# Shaping a nanobody against an ArsR family regulator

The target is an ArsR family transcriptional regulator from Halobacteria.

Target sequence: MGQSDRLNAITQLLGDECVQTILKETTQEPMSAAELNEACAASRATVYRRLDELTDRGLLVEQTKPDPDGHHHTVYAASLDRVTIDFVDGEFEVTVTTQQRAADRFTNFIEGLYDE

Starting nanobody, numbered sequentially rather than by an antibody scheme: QVQLVESGGGLVQAGDSLRLSCAASGRTSNLLTMAWFRQAPGKEREFVAAINLHDGSTYYADSVRGRFTISKDNAKNTVNLRMNSLKSEDTAIYYCAASNVLRVSGRLYPSDVNYWGQGTQVTVSS

The two are predicted to dock like this:
Amino acid sequence: MGQSDRLNAITQLLGDECVQTILKETTQEPMSAAELNEACAASRATVYRRLDELTDRGLLVEQTKPDPDGHHHTVYAASLDRVTIDFVDGEFEVTVTTQQRAADRFTNFIEGLYDE
Amino acid sequence: QVQLVESGGGLVQAGDSLRLSCAASGRTSNLLTMAWFRQAPGKEREFVAAINLHDGSTYYADSVRGRFTISKDNAKNTVNLRMNSLKSEDTAIYYCAASNVLRVSGRLYPSDVNYWGQGTQVTVSS
Repeated sequence: MGQSDRLNAITQLLGDECVQTILKETTQEPMSAAELNEACAASRATVYRRLDELTDRGLLVEQTKPDPDGHHHTVYAASLDRVTIDFVDGEFEVTVTTQQRAADRFTNFIEGLYDE
Repeated sequence: QVQLVESGGGLVQAGDSLRLSCAASGRTSNLLTMAWFRQAPGKEREFVAAINLHDGSTYYADSVRGRFTISKDNAKNTVNLRMNSLKSEDTAIYYCAASNVLRVSGRLYPSDVNYWGQGTQVTVSS
């Protein structure tokens, strides 16, 4: 896949309203596909396809969450931090950065309490 | 925290093959790229090869293209570098690197790296 195709793929994905909703919602807490389908104005098939596309690019992380009945289901958490698009010498470069661990965020919260 | 441990370095003769391995442990879920860099005496650390941890695509410096192969083993959480047709110019300390940055070009720069291994020496005698 050439750089032009890769640019098109990432920009089209991020430009989709359902994708934007998925990323915003799963930044706050991990969510199931069913919960995300309720949040998106899109068909169930579209939501599942978007979840796969985001996961395949590392923008979402799948987690397994136990059910009360002993089974498991999949939830998704956003890992996207930043996308940078540079245009230098007539060429596009896209850079994707993922978020730090949740433990790091928890540690910063604890340190903030003691520092103040 | 991610810990990277390299293995497989050694002394070989020109034309030989060698396989380096890098075992990653810890919280690896947000990593996008793993790579090998190398540093010869008196030189800056230079890019060798990178692999996208999600789609498996690979990228090589021109100096090693066609001779080196980077691969990953998801079951063992390792990244390997198979080095064929070694030359004296390949003599260096080889560092495993891991990053939460992915560039669409596939290249990685040292400033992108979050975690470095301690390095493994490869010496190629002529």

Every structure and binding verdict here comes from computation, not experiment.

## The CDR loops along the target's strand and helix

Does L32A, in the binder's CDR1, favour binding or disfavour it? The prediction strongly disfavours it. L32 rests against the target's G58, V96 and T98, while the alanine variant has no reliable modelled placement. Alanine may be too short to cover this patch. The starting design remains the parent, the best so far on which each variant is built.

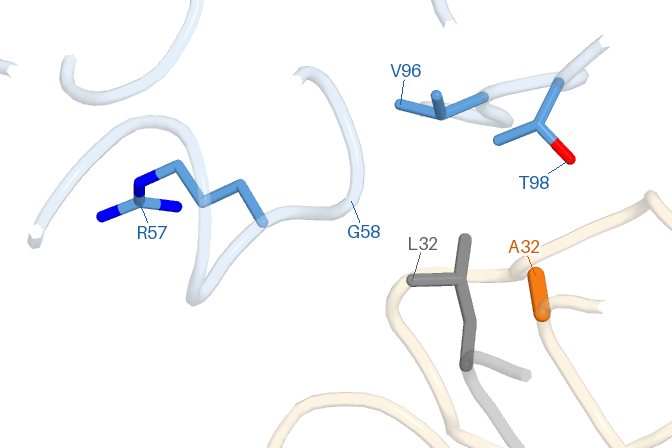
L32A beside the target's G58, V96 and T98, with the old side chain gray, the new one orange and target residues blue. These views use one predicted model apiece and draw its polar contacts as dashes; a bond that most other predictions lack is treated as absent in the text.

Should we expect H54N/S57V/V104I to boost binding? Yes, a boost is predicted, and this variant becomes the parent. In CDR2, H54 lies against the target's G58, whereas N54 meets D56 and R57 and hydrogen-bonds to the R57 backbone. V57 reaches the target's R6, where serine had no lasting contact.

In CDR3, I104 keeps valine's contacts with the target's Q3, R6 and V94 and adds L7 and E93, plausibly filling more space between helix and strand. The binder's R27 also gains a salt bridge to target D104, while its S29 and R103 meet V61 and E93, respectively. No single substitution can claim the credit.

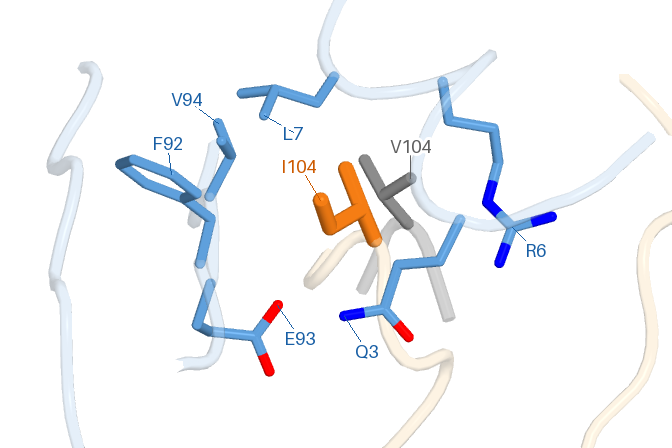
V104I among the target's Q3, R6, L7, E93 and V94.

Suppose someone claims that I104L binds better than the parent. Do you agree? The prediction disagrees: it binds worse. Leucine keeps the target's R6 and V94 but loses Q3, L7 and E93, and the binder's R103 also lets go of E93. Since the two side chains are isomers, shape probably matters here, with isoleucine's branch near the backbone fitting better.

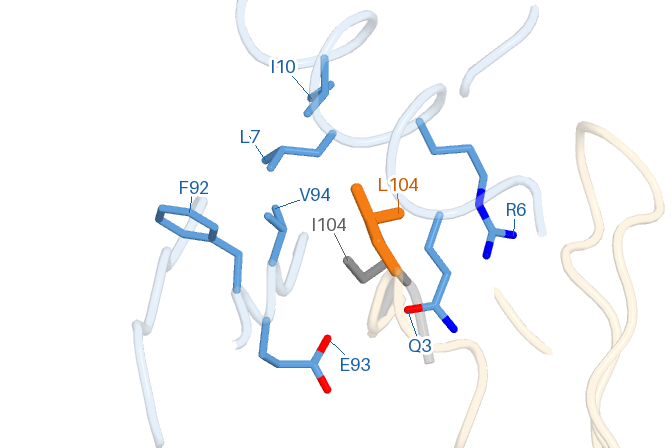
I104L near the target's Q3, R6, L7, E93 and V94.

How does N114A, later in CDR3, affect the thermodynamic favourability of binding? The predicted favourability is about the same, so the parent stays. N114 only grazes the target's Q100 and N108, and alanine still grazes Q100. The binder's N100 gains contact with Q100, to no evident benefit.

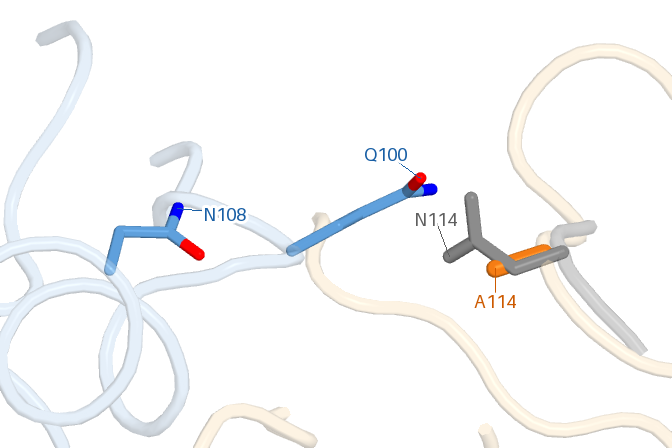
N114A near the target's Q100 and N108.

Does R103I, in CDR3, help binding or hinder it? It is predicted to hinder it severely. R103 lies against the target's E93 and T95, but isoleucine merely brushes V94 and T95. The binder shifts, picking up contacts with the target's R6, R57 and T95 while CDR1 loses its links to D104, V61 and the T98 hydrogen bond from N30. A long, positive side chain seems better suited to this polar, acidic surface.

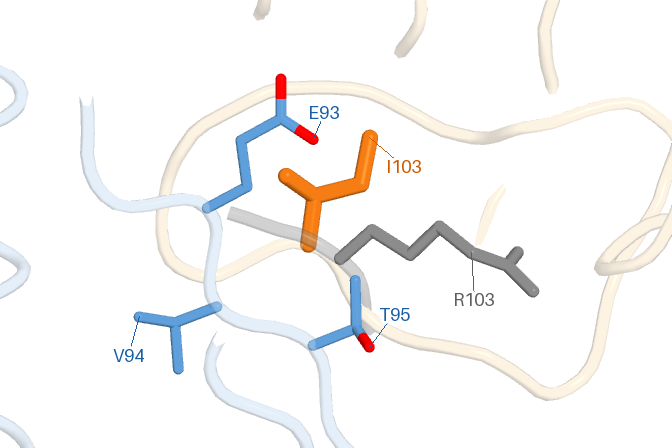
R103I beside the target's E93, V94 and T95.

Should we expect a boost from N114G? No, expect essentially no change. Glycine gives up asparagine's faint contacts with the target's Q100 and N108. Together with the alanine result, this suggests the side chain contributes little. The parent keeps N114.

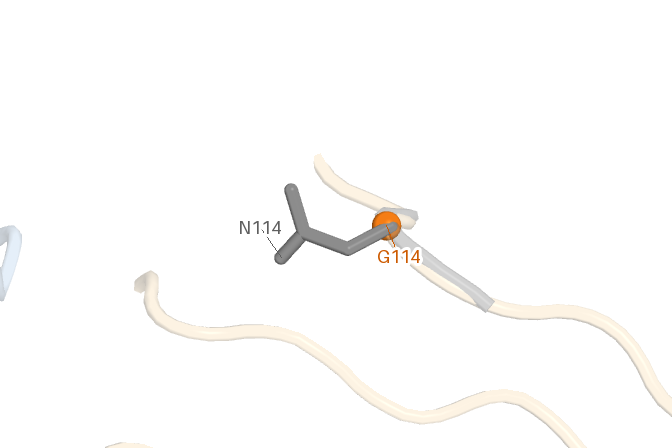
N114G, with the earlier binder laid onto the new pose and no target residue near enough to draw.

Would you agree that L32F makes a better binder than the parent? The model has it binding far worse. Phenylalanine keeps leucine's contacts with the target's V96 and T98 and adds G58 and T97, while the binder's D55 gains a salt bridge to R6. However, the binder's S29 loses V61 and its I104 loses L7. The ring may disturb the fit elsewhere, though the contacts hardly explain so large a decline.

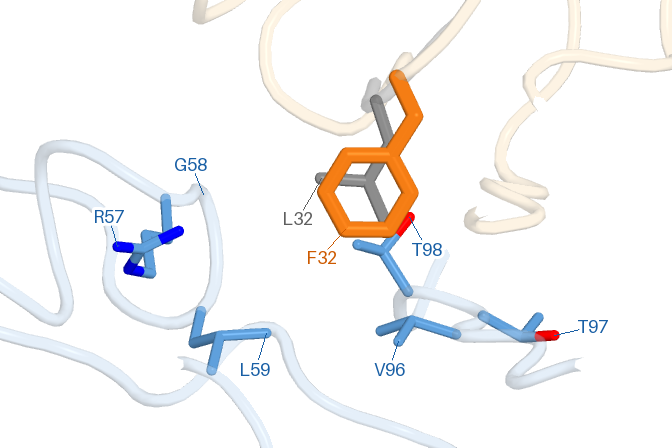
L32F against the target's G58, V96, T97 and T98.

What happens to the favourability of binding with L102V/I104W/Y115R? In the prediction it falls sharply, and no dependable complex emerges. In the parent, L102 pairs its backbone with the target's V96, I104 sits between helix and strand, and Y115 skims the target's D104 and N108. Tryptophan could be too bulky for position 104, but the three effects cannot be separated.

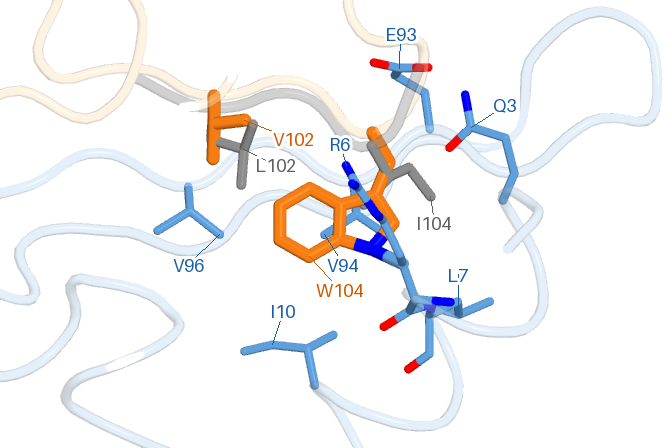
L102V/I104W near the target's Q3, R6, L7, V94 and V96.

## CDR1 and the edges of the interface

Does S29R favour binding or disfavour it? Neither, the prediction suggests, and the parent stands. S29 sits against the target's V61, while arginine only brushes V61 and E62. Despite the nearby acid, no salt bridge appears, so the added charge seems to go unused.

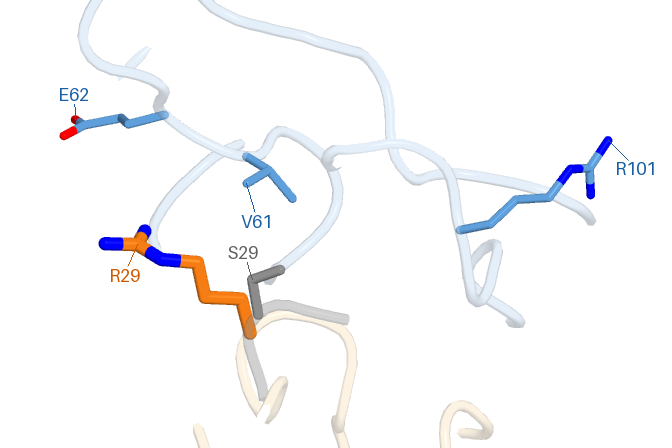
S29R near the target's V61 and E62.

Is N30Y/L32P/Y115D likely to strengthen binding? No, expect about the same strength, which leaves the parent in place. Y30 trades hydrogen bonds with the target's T98 and Q99 for packing against F106. P32 loses V96 and scarcely reaches T98, and D115 drops tyrosine's faint contacts. The binder's S29 leaves V61, and its N54 loses packing on R57 but bonds to the T55 backbone. The new contacts may offset the losses, so leucine at 32 is not indispensable in every setting.

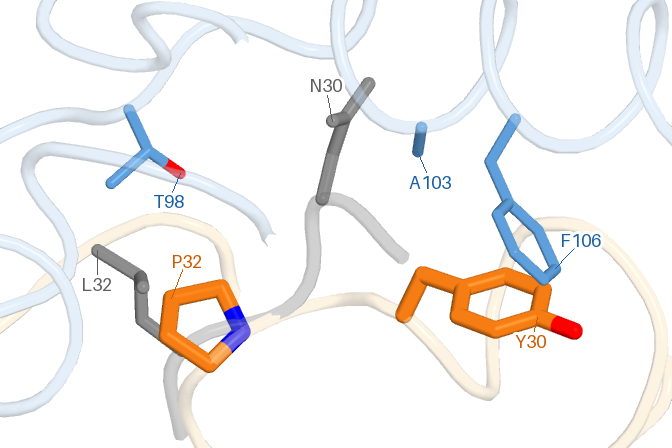
N30Y/L32P near the target's T98, A103 and F106, with the earlier binder laid onto the new pose.

Now take the claim that S105R, in CDR3, improves on the parent. Agree or disagree? Disagree; its predicted binding is worse. Serine hydrogen-bonds to the target's E93 through both backbone and side chain. Arginine keeps the backbone bond, packs against Q3, E91 and E93, and forms a salt bridge with E91, but loses the side-chain bond to E93. Perhaps a flexible salt bridge is a poor exchange for that short, well-placed hydroxyl.

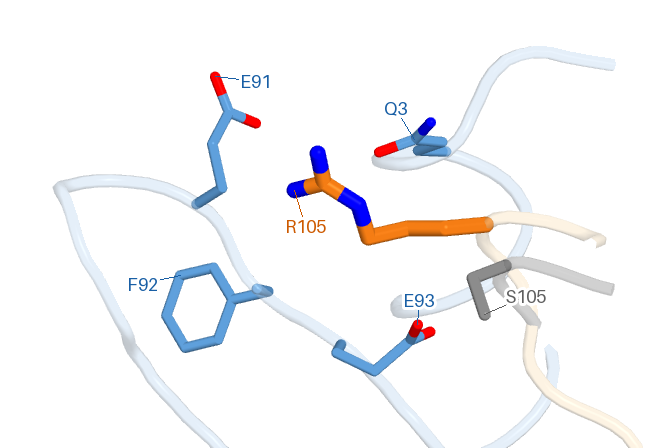
S105R beside the target's Q3, E91 and E93.

## CDR3 and its neighbouring loops

How does L102Y affect the favourability of binding? The predicted favourability goes up, and this variant becomes the parent. Tyrosine preserves leucine's backbone hydrogen bonding with the target's V96 and adds packing against that residue. The ring probably covers nonpolar surface beside the paired backbones, and here the gain belongs to one substitution.

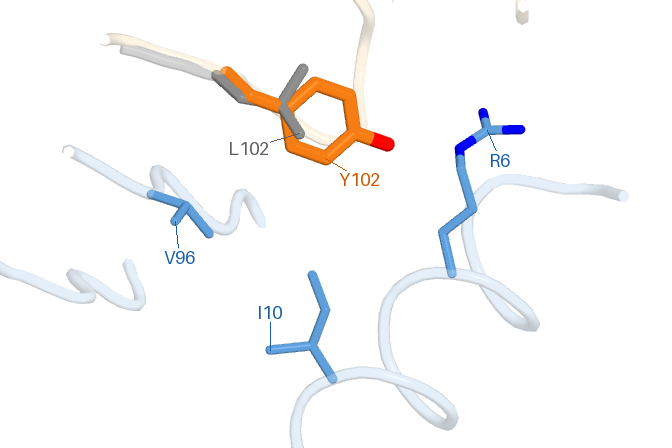
L102Y near the target's R6, I10 and V96.

Does R103F, next door, favour binding or disfavour it? The model disfavours it heavily and finds no convincing placement. In this parent, R103 packs against the target's E93 and T95 and hydrogen-bonds to T95. Phenylalanine offers neither charge nor a side-chain hydrogen-bond donor, which, as with isoleucine, suggests that nonpolar bulk cannot replace arginine.

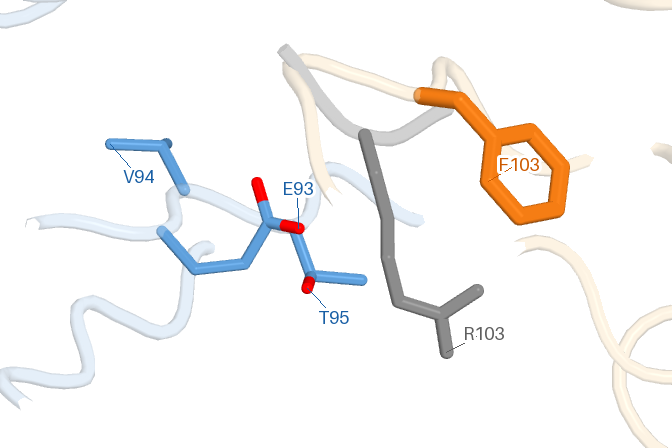
R103F by the target's E93, V94 and T95, with the variant laid onto the earlier design's pose.

Should we expect Y102G to boost binding? No, expect a steep decline, with no trustworthy complex. Glycine could in principle still pair with the backbone of the target's V96. But it removes the ring that packs there and adds flexibility, which may leave the loop less ready to pair.

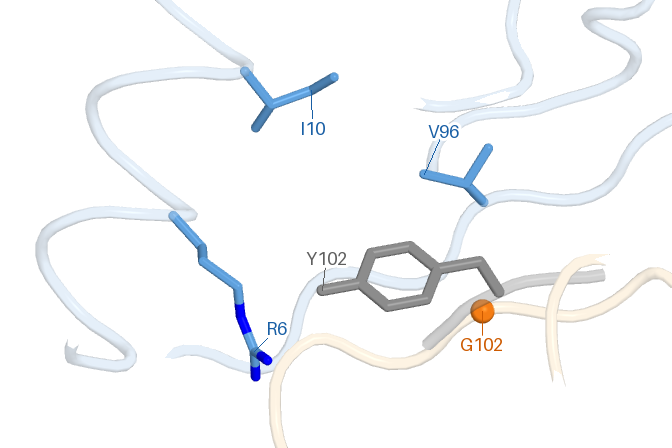
Y102G near the target's R6, I10 and V96.

Would you accept that R27L/N30M/R103G outbinds the parent? The prediction says it binds far worse, and its placement is uncertain. The substitutions remove side chains that meet the target's D104 (from R27), Q99 (from N30), and E93 and T95 (from R103). Losing R103 could be enough, given the other results there, but the CDR1 changes may contribute.

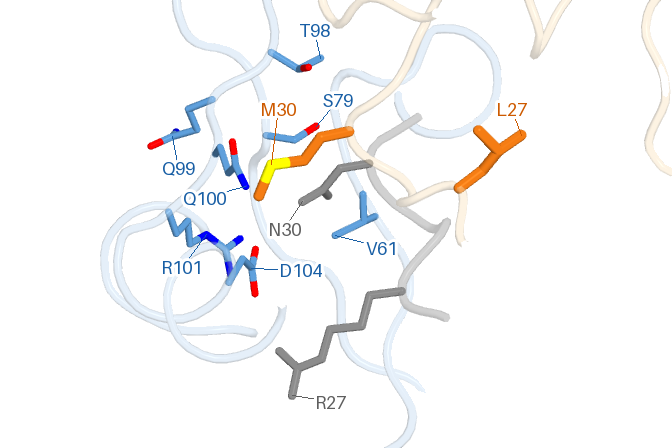
R27L/N30M near the target's T98, Q99, Q100 and D104.

How does the favourability of binding respond to N54T/V101H/I104Y? It drops a long way in the model, again without a credible complex. In the parent, N54 engages the target's D56 and R57, V101 lightly touches T95 through T97, and I104 fits between helix and strand. Tyrosine may crowd that space, as suspected for tryptophan, although neither ring is tested alone.

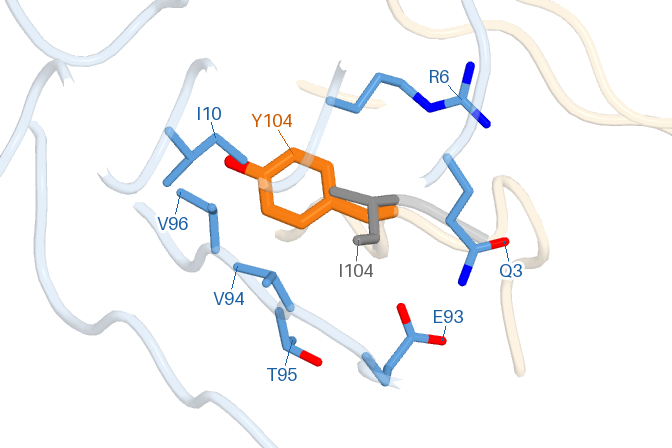
I104Y among the target's Q3, R6, E93 and V94, with the variant laid onto the earlier design's pose.

Does R27P/N30V/L32W work for binding or against it? Against it, by prediction. P27 loses the target's D104 and just skims Q100, V30 exchanges the T98 and Q99 hydrogen bonds for packing on Q100, and W32 loses V96 and T98 without finding a stable partner. The binder's N54 also loses packing on D56. CDR1 appears to give up more than it gains, with no one substitution clearly responsible.

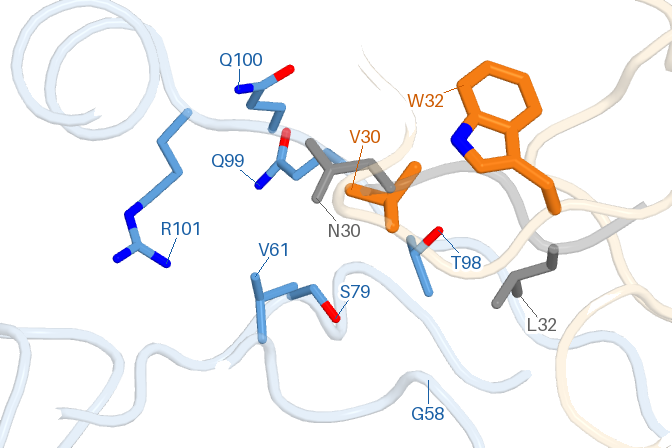
N30V/L32W near the target's G58, T98, Q99 and Q100.

## What the target wants

The best design carries H54N/S57V/L102Y/V104I. It is predicted to bind far better than the starting nanobody, with a confidently modelled interface.

Its sequence: QVQLVESGGGLVQAGDSLRLSCAASGRTSNLLTMAWFRQAPGKEREFVAAINLNDGVTYYADSVRGRFTISKDNAKNTVNLRMNSLKSEDTAIYYCAASNVYRISGRLYPSDVNYWGQGTQVTVSS

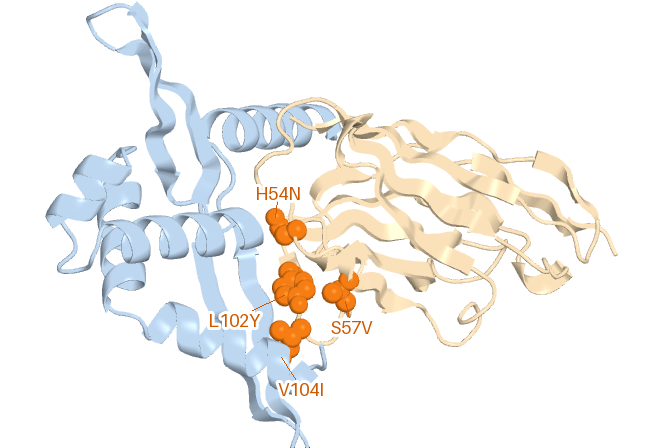
The final complex, with the target pale blue, the binder pale orange and side chains that differ from the start as orange spheres.

The predictions favour a CDR3 that pairs with the target's strand, with binder N100, Y102 and I104 bonding backbone to backbone with T98, V96 and V94. Along this stretch they prefer tyrosine's ring at 102, arginine at 103 over E93 and T95, isoleucine at 104 reaching the helix, and a small hydroxyl at 105 for E93.

The binder's L32 and N30 support this core near target T98, although one combined replacement is tolerated. N54 meets the target's D56 and R57, but its benefit, like that of V57, is never isolated. Binder positions 29 and 114 appear permissive.

The predictions argue against glycine at 102, nonpolar replacements at 103, leucine and probably large rings at 104, arginine at 105, and alanine or phenylalanine at 32. Extra contacts or a new salt bridge do not by themselves improve predicted binding.